How can a small protein grip a surface where greasy side chains lie among charged ones, and where any polar group it buries needs a new partner? This site poses that problem with a patch of strands and loops on an RNA-binding protein from an Aerophobetes bacterium.

Target sequence: MCLSTVYVEKKGKRTVVMEEAAQMRVKDDWIEISQLLGETKRLEGYQIEAIDFLNHFVVLKLREAGK

The starting design, a 94-residue minibinder: DDDDDDEISVTIIIYNGDGDIIHMLRLILSPDLFPFRFKIDSEDKDLYAIVTLSRKGKPPRNVRIDLNADDDDDDASERFRRRIRRAVKDYANS

Computed backbone of the complex, before any changes:
């Protein structure tokens, strides 16, 4: 499958929060991730850390406060 | 609550040399919030991306990016990020 697994990374540990994500809407203070025909999730305070286009995953990390 | 609706849809489809789709991801963001930390580790010199840029009320634009075109000077991830960012900014300003 050509869609993305979305991970959240905290303190060096990665946890899957969505499989088969097709879309990400990025705002200043939240990210919304969506499957083509399924869930939509809003993640407050996260930013995209990395998108790996060959291994089909995205890593999200909490934004540092104060900046 | 954004009346301007300045978000740009950036649909990235990665193809191999045979024309098979190997990855698709759609990003919806403003040009000022473009994510800057991409990774594309490609050992396959035949990979390319078709990036489709679209926005409400504006004709869409397609851009082809070869993922291994200049591997002597920069890593492929930074070249890919810069080219997508440039394409998004050019689209936003045209």
């Amino acid at each position: 499958m050509c869609l993305s697994t979305v991970y959240v990374e905290k303190k060096g540990k990665r946890t899957v929060v969505m499989e088969e994500a097709a879309q990400m809407r990025v705002k200043d203070d939240w990210i919304e991730i969506s499957q083509l025909l399924g869930e939509t999730k809003r993640l407050e305070g996260y930013q995209i850390e990395a998108i790996d286009f060959l291994n089909h995953f995205v890593v999200l990390k909490l934004r540092e406060a104060g900046k | 609550d954004d009346d301007d609706d300045d978000e740009i849809s950036v649909t990235i489809i990665i193809y191999n040399g045979d024309g098979d789709i190997i990855h698709m991801l759609r990003l919806i963001l403003s040009p000022d919030l473009f994510p800057f930390r991409f990774k594309i580790d490609s050992e396959d010199k035949d990979l390319y991306a078709i990036v489709t840029l679209s926005r409400k009320g504006k004709p869409p634009r397609n851009v082809r990016i070869d993922l291994n075109a200049d591997d002597d000077d920069d890593d492929a991830s930074e070249r890919f990020r810069r080219r997508i960012r440039r394409a998004v900014k050019d689209y936003a300003n045209s």

Every structure and every effect on binding here comes from computation, not experiment. Residues are the binder's unless marked as the target's.

## Candidate 1

What follows from Glu7 to Ala, Ile28 to Arg and Leu47 to Pro?

Prediction: The modelled interaction gets much weaker. Ala7 loses the salt bridges to target Arg25 and Lys27. Arg28 keeps its backbone hydrogen bonds but leaves target Gln23 and brings positive charge against target Arg25, probably an unfavorable pairing.

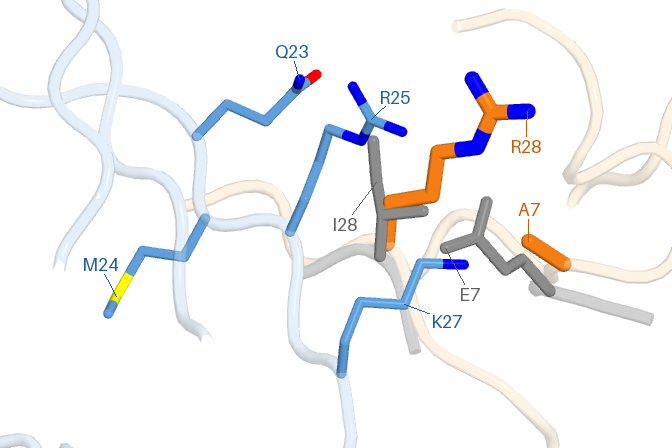
Ile28 to Arg and Glu7 to Ala near target Arg25 and Lys27, with old side chains gray, new ones orange and target residues blue. Throughout, dashed lines are the polar contacts of just the one model drawn; only those that persist from model to model count as bonds in the text.

## Candidate 2

How do Ile22 to Thr, Leu27 to Ala and Leu33 to Ile fare?

Prediction: Predicted affinity falls sharply. Leu27 rests against target Met24 and Ile51, whereas Ala27 only grazes the methionine, probably leaving a hydrophobic gap. Ile33 preserves its contacts and Thr22 adds a backbone bond, but His23 loses its bond to target Phe53.

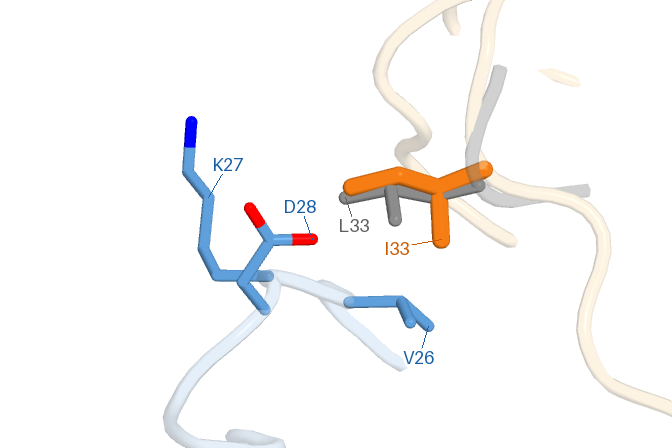
Leu33 to Ile beside target Val26, Lys27 and Asp28.

## Candidate 3

What about Glu7 to Arg, Met24 to Lys and Leu27 to Ile?

Prediction: Predicted binding is reduced. Arg7 replaces attraction to target Arg25 and Lys27 with likely repulsion. Lys24 gives up target Leu3, and Ile27, branched closer to the backbone than leucine, misses target Ile51.

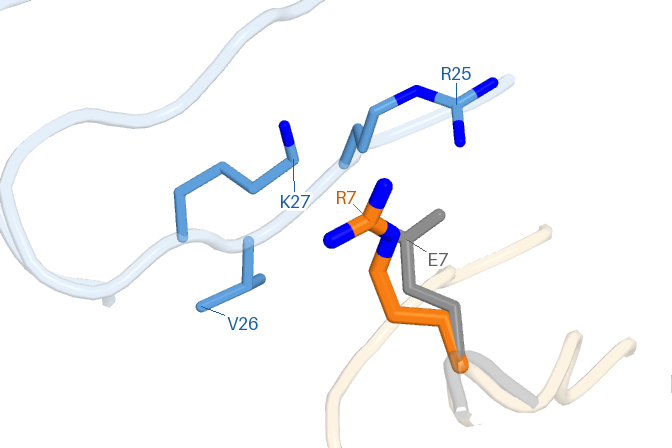
Glu7 to Arg near target Arg25 and Lys27.

## Candidate 4

What comes of Arg26 to Ala, Leu27 to Ala and Lys39 to Phe?

Prediction: The set is predicted to diminish binding greatly, and no reliable complex emerges. Shrinking the side chains that met target Gln23, Met24 and Ile51 may remove too much packing.

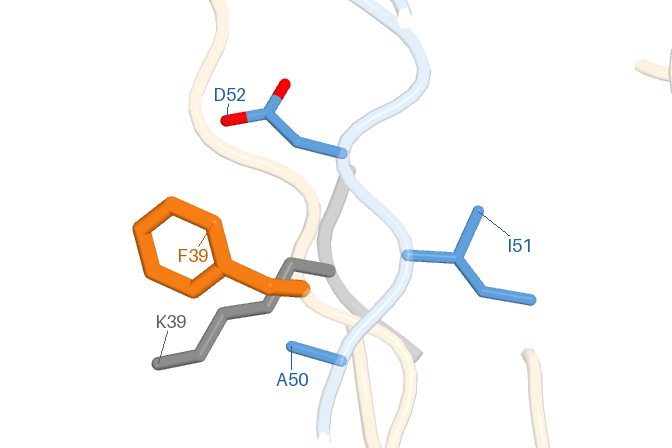
Lys39 to Phe near target Ala50, Ile51 and Asp52.

## Candidate 5

Where do His23 to Phe, Leu27 to Tyr and Asp41 to Met lead?

Prediction: Predicted affinity drops steeply, leaving the binder's placement uncertain. One possible cause is that phenylalanine cannot make His23's hydrogen bonds to target Ser4 and the target Phe53 backbone.

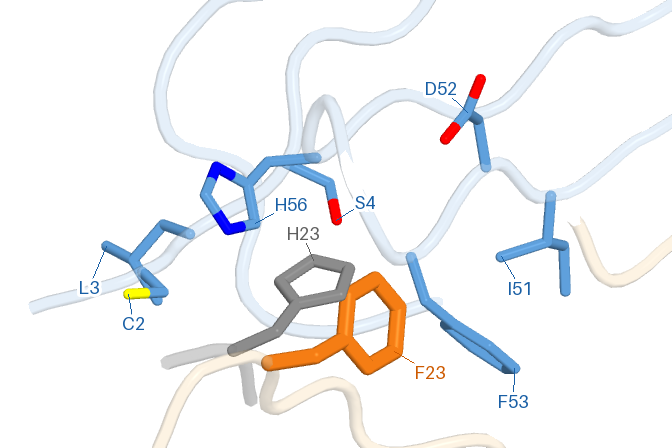
His23 to Phe among target Leu3, Ser4, Phe53 and His56.

## Candidate 6

What do Ile12 to Val, Ile28 to Leu and Pro35 to Tyr do?

Prediction: Predicted binding is essentially unchanged. Val12 still meets target Phe53, and Leu28 keeps isoleucine's contacts, suggesting that similar aliphatic residues serve. Tyr35 newly reaches target Gln47 and Ile48 without evident benefit.

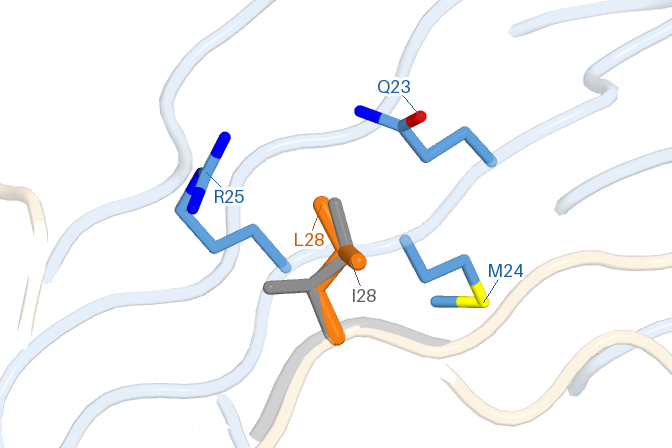
Ile28 to Leu beside target Gln23, Met24 and Arg25.

## Candidate 7

What is the effect of Leu33 to Arg, Phe38 to Trp and Ser42 to Ile?

Prediction: The modelled interaction holds about steady. Arg33 trades packing on target Lys27 and Asp28 for a salt bridge to that aspartate. Trp38 keeps target Ile51 but leaves target Phe53, which Leu25 picks up, perhaps compensating.

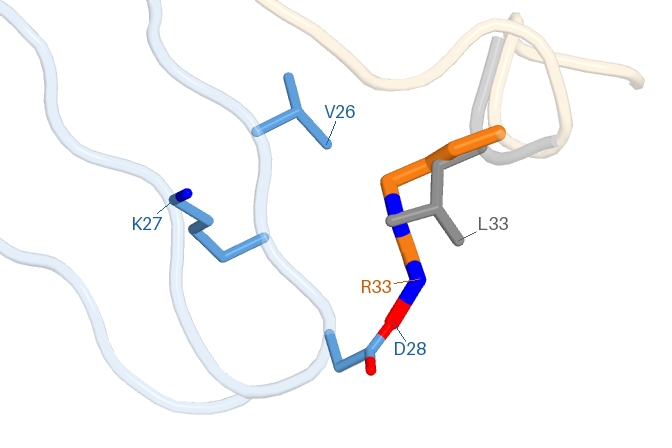
Leu33 to Arg near target Lys27 and Asp28.

## Candidate 8

How does the binder take Phe38 to Val, Asp41 to Met and Leu47 to Phe?

Prediction: Predicted affinity stays about level. Val38 retains target Phe53 but loses target Ile51, while Met41 settles against target Leu54 and Phe47 makes no lasting contact. Position 38 apparently tolerates hydrophobic residues of different sizes.

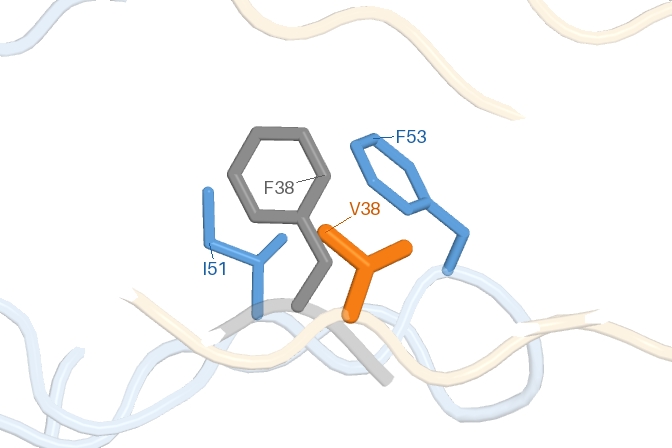
Phe38 to Val beside target Ile51 and Phe53.

## Candidate 9

What results from Glu7 to Ser, Leu25 to Ala and Ile28 to Tyr?

Prediction: Predicted binding is greatly reduced, with no dependable docked structure. Serine cannot form Glu7's salt bridges, and alanine is probably too short to replace Leu25 against target Ile51.

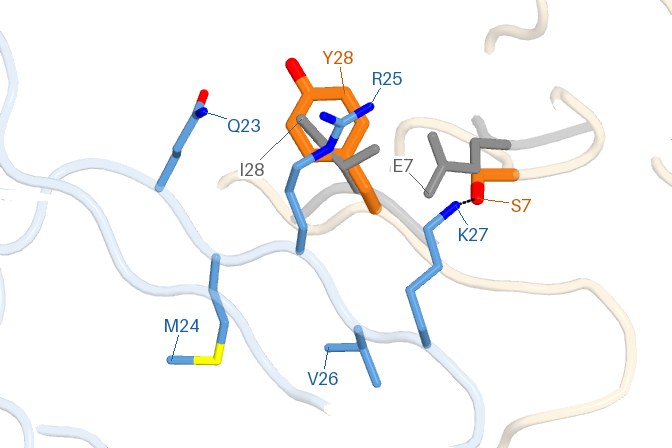
Ile28 to Tyr and Glu7 to Ser near target Gln23, Arg25 and Lys27.

## Candidate 10

What happens with Arg26, Arg37 and Phe38 each changed to Trp?

Prediction: The modelled interaction gets weaker. Trp26 retains arginine's contacts, but Trp37 exchanges the salt bridge to target Glu49 for packing on target Ile48. Trp38 leaves target Phe53 and Leu27 leaves target Ile51, so the bulky rings may disturb the fit.

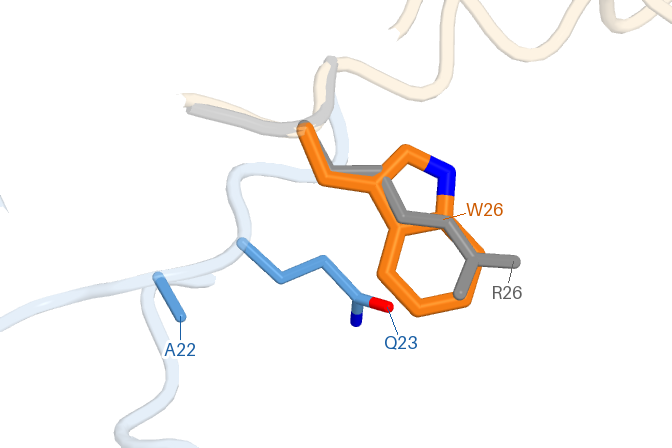
Arg26 to Trp beside target Ala22 and Gln23.

## Candidate 11

How do Glu7 to Gln, Leu27 to Tyr and Lys39 to Leu turn out?

Prediction: Predicted affinity falls a long way. Gln7 offers neutral hydrogen bonds in place of salt bridges. Tyr27 additionally reaches target Ile48, but Leu25 slips off target Ile51. Leu39 loses target Asp52, and both it and His23 lose bonds to the target Phe53 backbone.

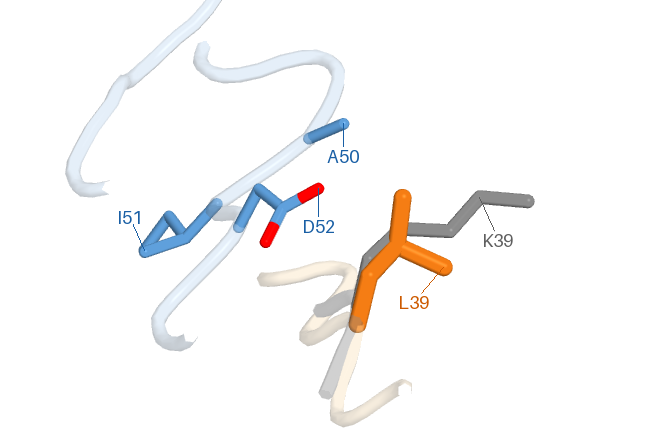
Lys39 to Leu near target Ile51 and Asp52.

## Candidate 12

What do Leu33 to Asn, Phe36 to Lys and Ala76 to Val bring?

Prediction: Predicted binding is improved, and all three substitutions enter the running best. Asn33 hydrogen-bonds to target Asp28 instead of packing on it. Position 36, previously unengaged, forms a backbone bond with target Ile48, plausibly extending the strand pairing. Leu29 and Pro35 gain packing, while Val76 has no lasting target contact.

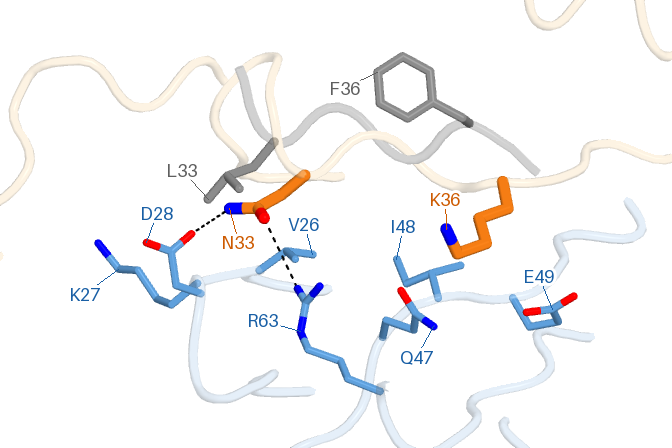
Leu33 to Asn and Phe36 to Lys near target Asp28, Ile48 and Glu49.

## Candidate 13

On this background, what follows from Ser9 to Leu, Arg26 to Asp and Phe80 to His?

Prediction: Predicted affinity rises, and the running best takes all three. Asp26 keeps the backbone bonds to target Ala22 and Met24 but loses a hydrogen bond to target Gln23. His80 leaves target Phe53, Leu25 gains it, and Leu9 stays off the interface. An acid may suit the vicinity of target Arg25, but the contacts do not explain the gain.

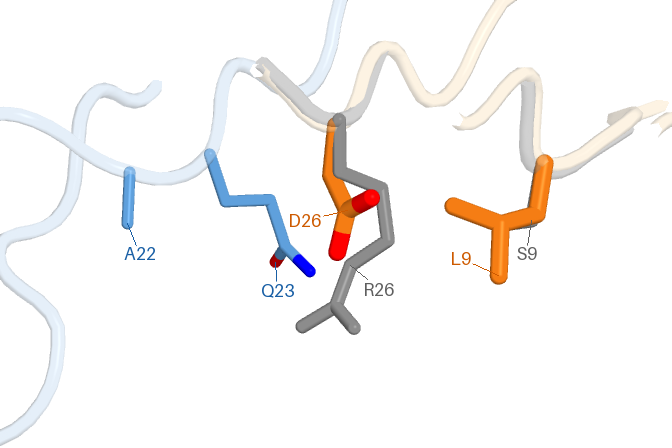
Arg26 to Asp and Ser9 to Leu, with target Ala22 and Gln23.

## Candidate 14

What comes of Asp4 to Asn, Ile14 to Phe and Leu27 to Phe?

Prediction: The modelled interaction becomes far weaker, and the binding arrangement is unresolved. Rings may crowd the spaces where Ile14 meets target Phe53 and Leu27 meets target Met24 and Ile51.

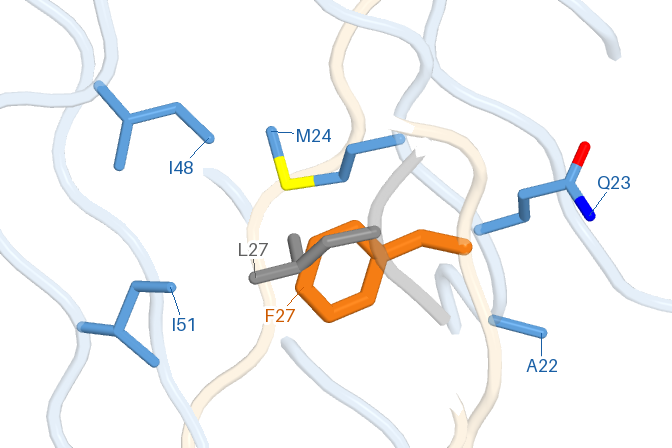
Leu27 to Phe near target Met24 and Ile51, with the variant superimposed on the earlier design's pose.

## Candidate 15

What about the reversions Asn33 to Leu, Lys36 to Phe and Val76 to Ala?

Prediction: Predicted binding barely changes. Hydrogen bonds to target Asp28, Arg63 and Ile48 give way to packing on target Lys27 and Gln47. The substitutions from candidate 12 thus seem dispensable on this background, although the running best retains them.

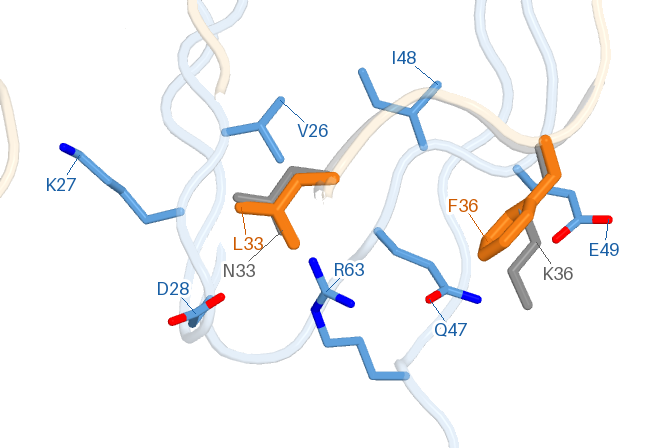
Asn33 to Leu and Lys36 to Phe near target Asp28, Ile48 and Arg63.

## Candidate 16

How do Leu9 to Ser, Asp26 to Glu and Asn33 to Leu compare?

Prediction: Predicted affinity is much the same. Glu26 keeps the negative charge and backbone bonds and adds a hydrogen bond to target Gln23. Leu33 swaps polar contacts for packing, and Lys36 loses its bond to target Ile48. Either acid appears acceptable at position 26.

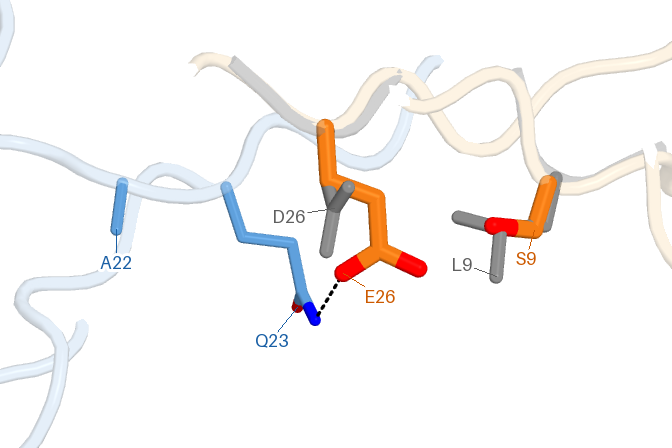
Asp26 to Glu and Leu9 to Ser, with target Ala22 and Gln23.

## Candidate 17

What is the effect of Ile22 to Leu, Asn33 to His and Ser42 to Asp?

Prediction: These substitutions are predicted to diminish binding. His33 still bonds to target Asp28 but loses target Arg63, and Lys36 leaves target Ile48 and Glu49. Similar losses were tolerated before, so charged Asp42 against hydrophobic target Leu54 may contribute. Leu22 gains a backbone bond to target Cys2.

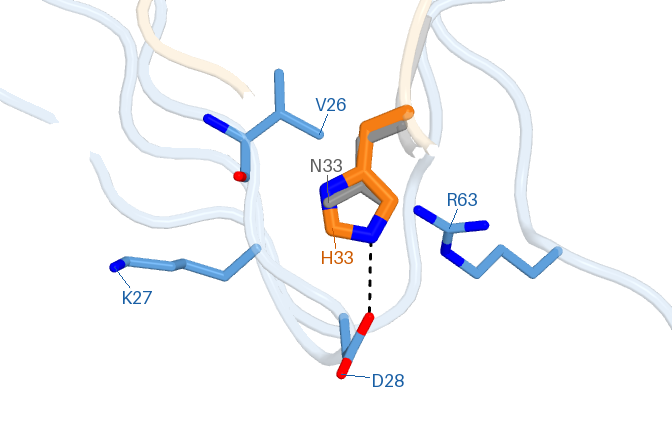
Asn33 to His near target Val26, Asp28 and Arg63.

## What the target wants

The best design is candidate 13, which includes candidate 12's substitutions: DDDDDDEILVTIIIYNGDGDIIHMLDLILSPDNFPKRFKIDSEDKDLYAIVTLSRKGKPPRNVRIDLNADDDDDDVSERHRRRIRRAVKDYANS

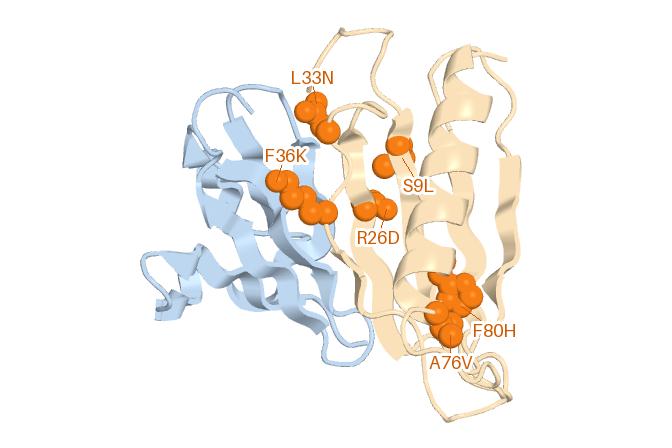
The final complex, with the target pale blue, the binder pale orange and side chains differing from the start as orange spheres.

The predictions favor two strands paired with the target's backbone: binder positions 26 and 28 along target Ala22 to Val26, and positions 36, 37 and 39 along target Ile48 to Phe53. Between them, Leu25, Leu27 and a hydrophobic residue at 38 cover target Met24, Ile51 and Phe53, helped by Ile12, Ile14 and Ile40.

Around this core, they favor Glu7 facing target Arg25 and Lys27, Arg37 facing target Glu49, Lys39 beside target Asp52, and hydrogen-bonding His23. Position 26 accepts either acid, 28 suits Ile or Leu, and 33 tolerates polar or hydrophobic residues.

They disfavor removing the charge of Glu7, placing arginine against target Arg25, and shrinking, enlarging or rebranching Leu27. Because substitutions always came in groups, each single-position preference remains an inference.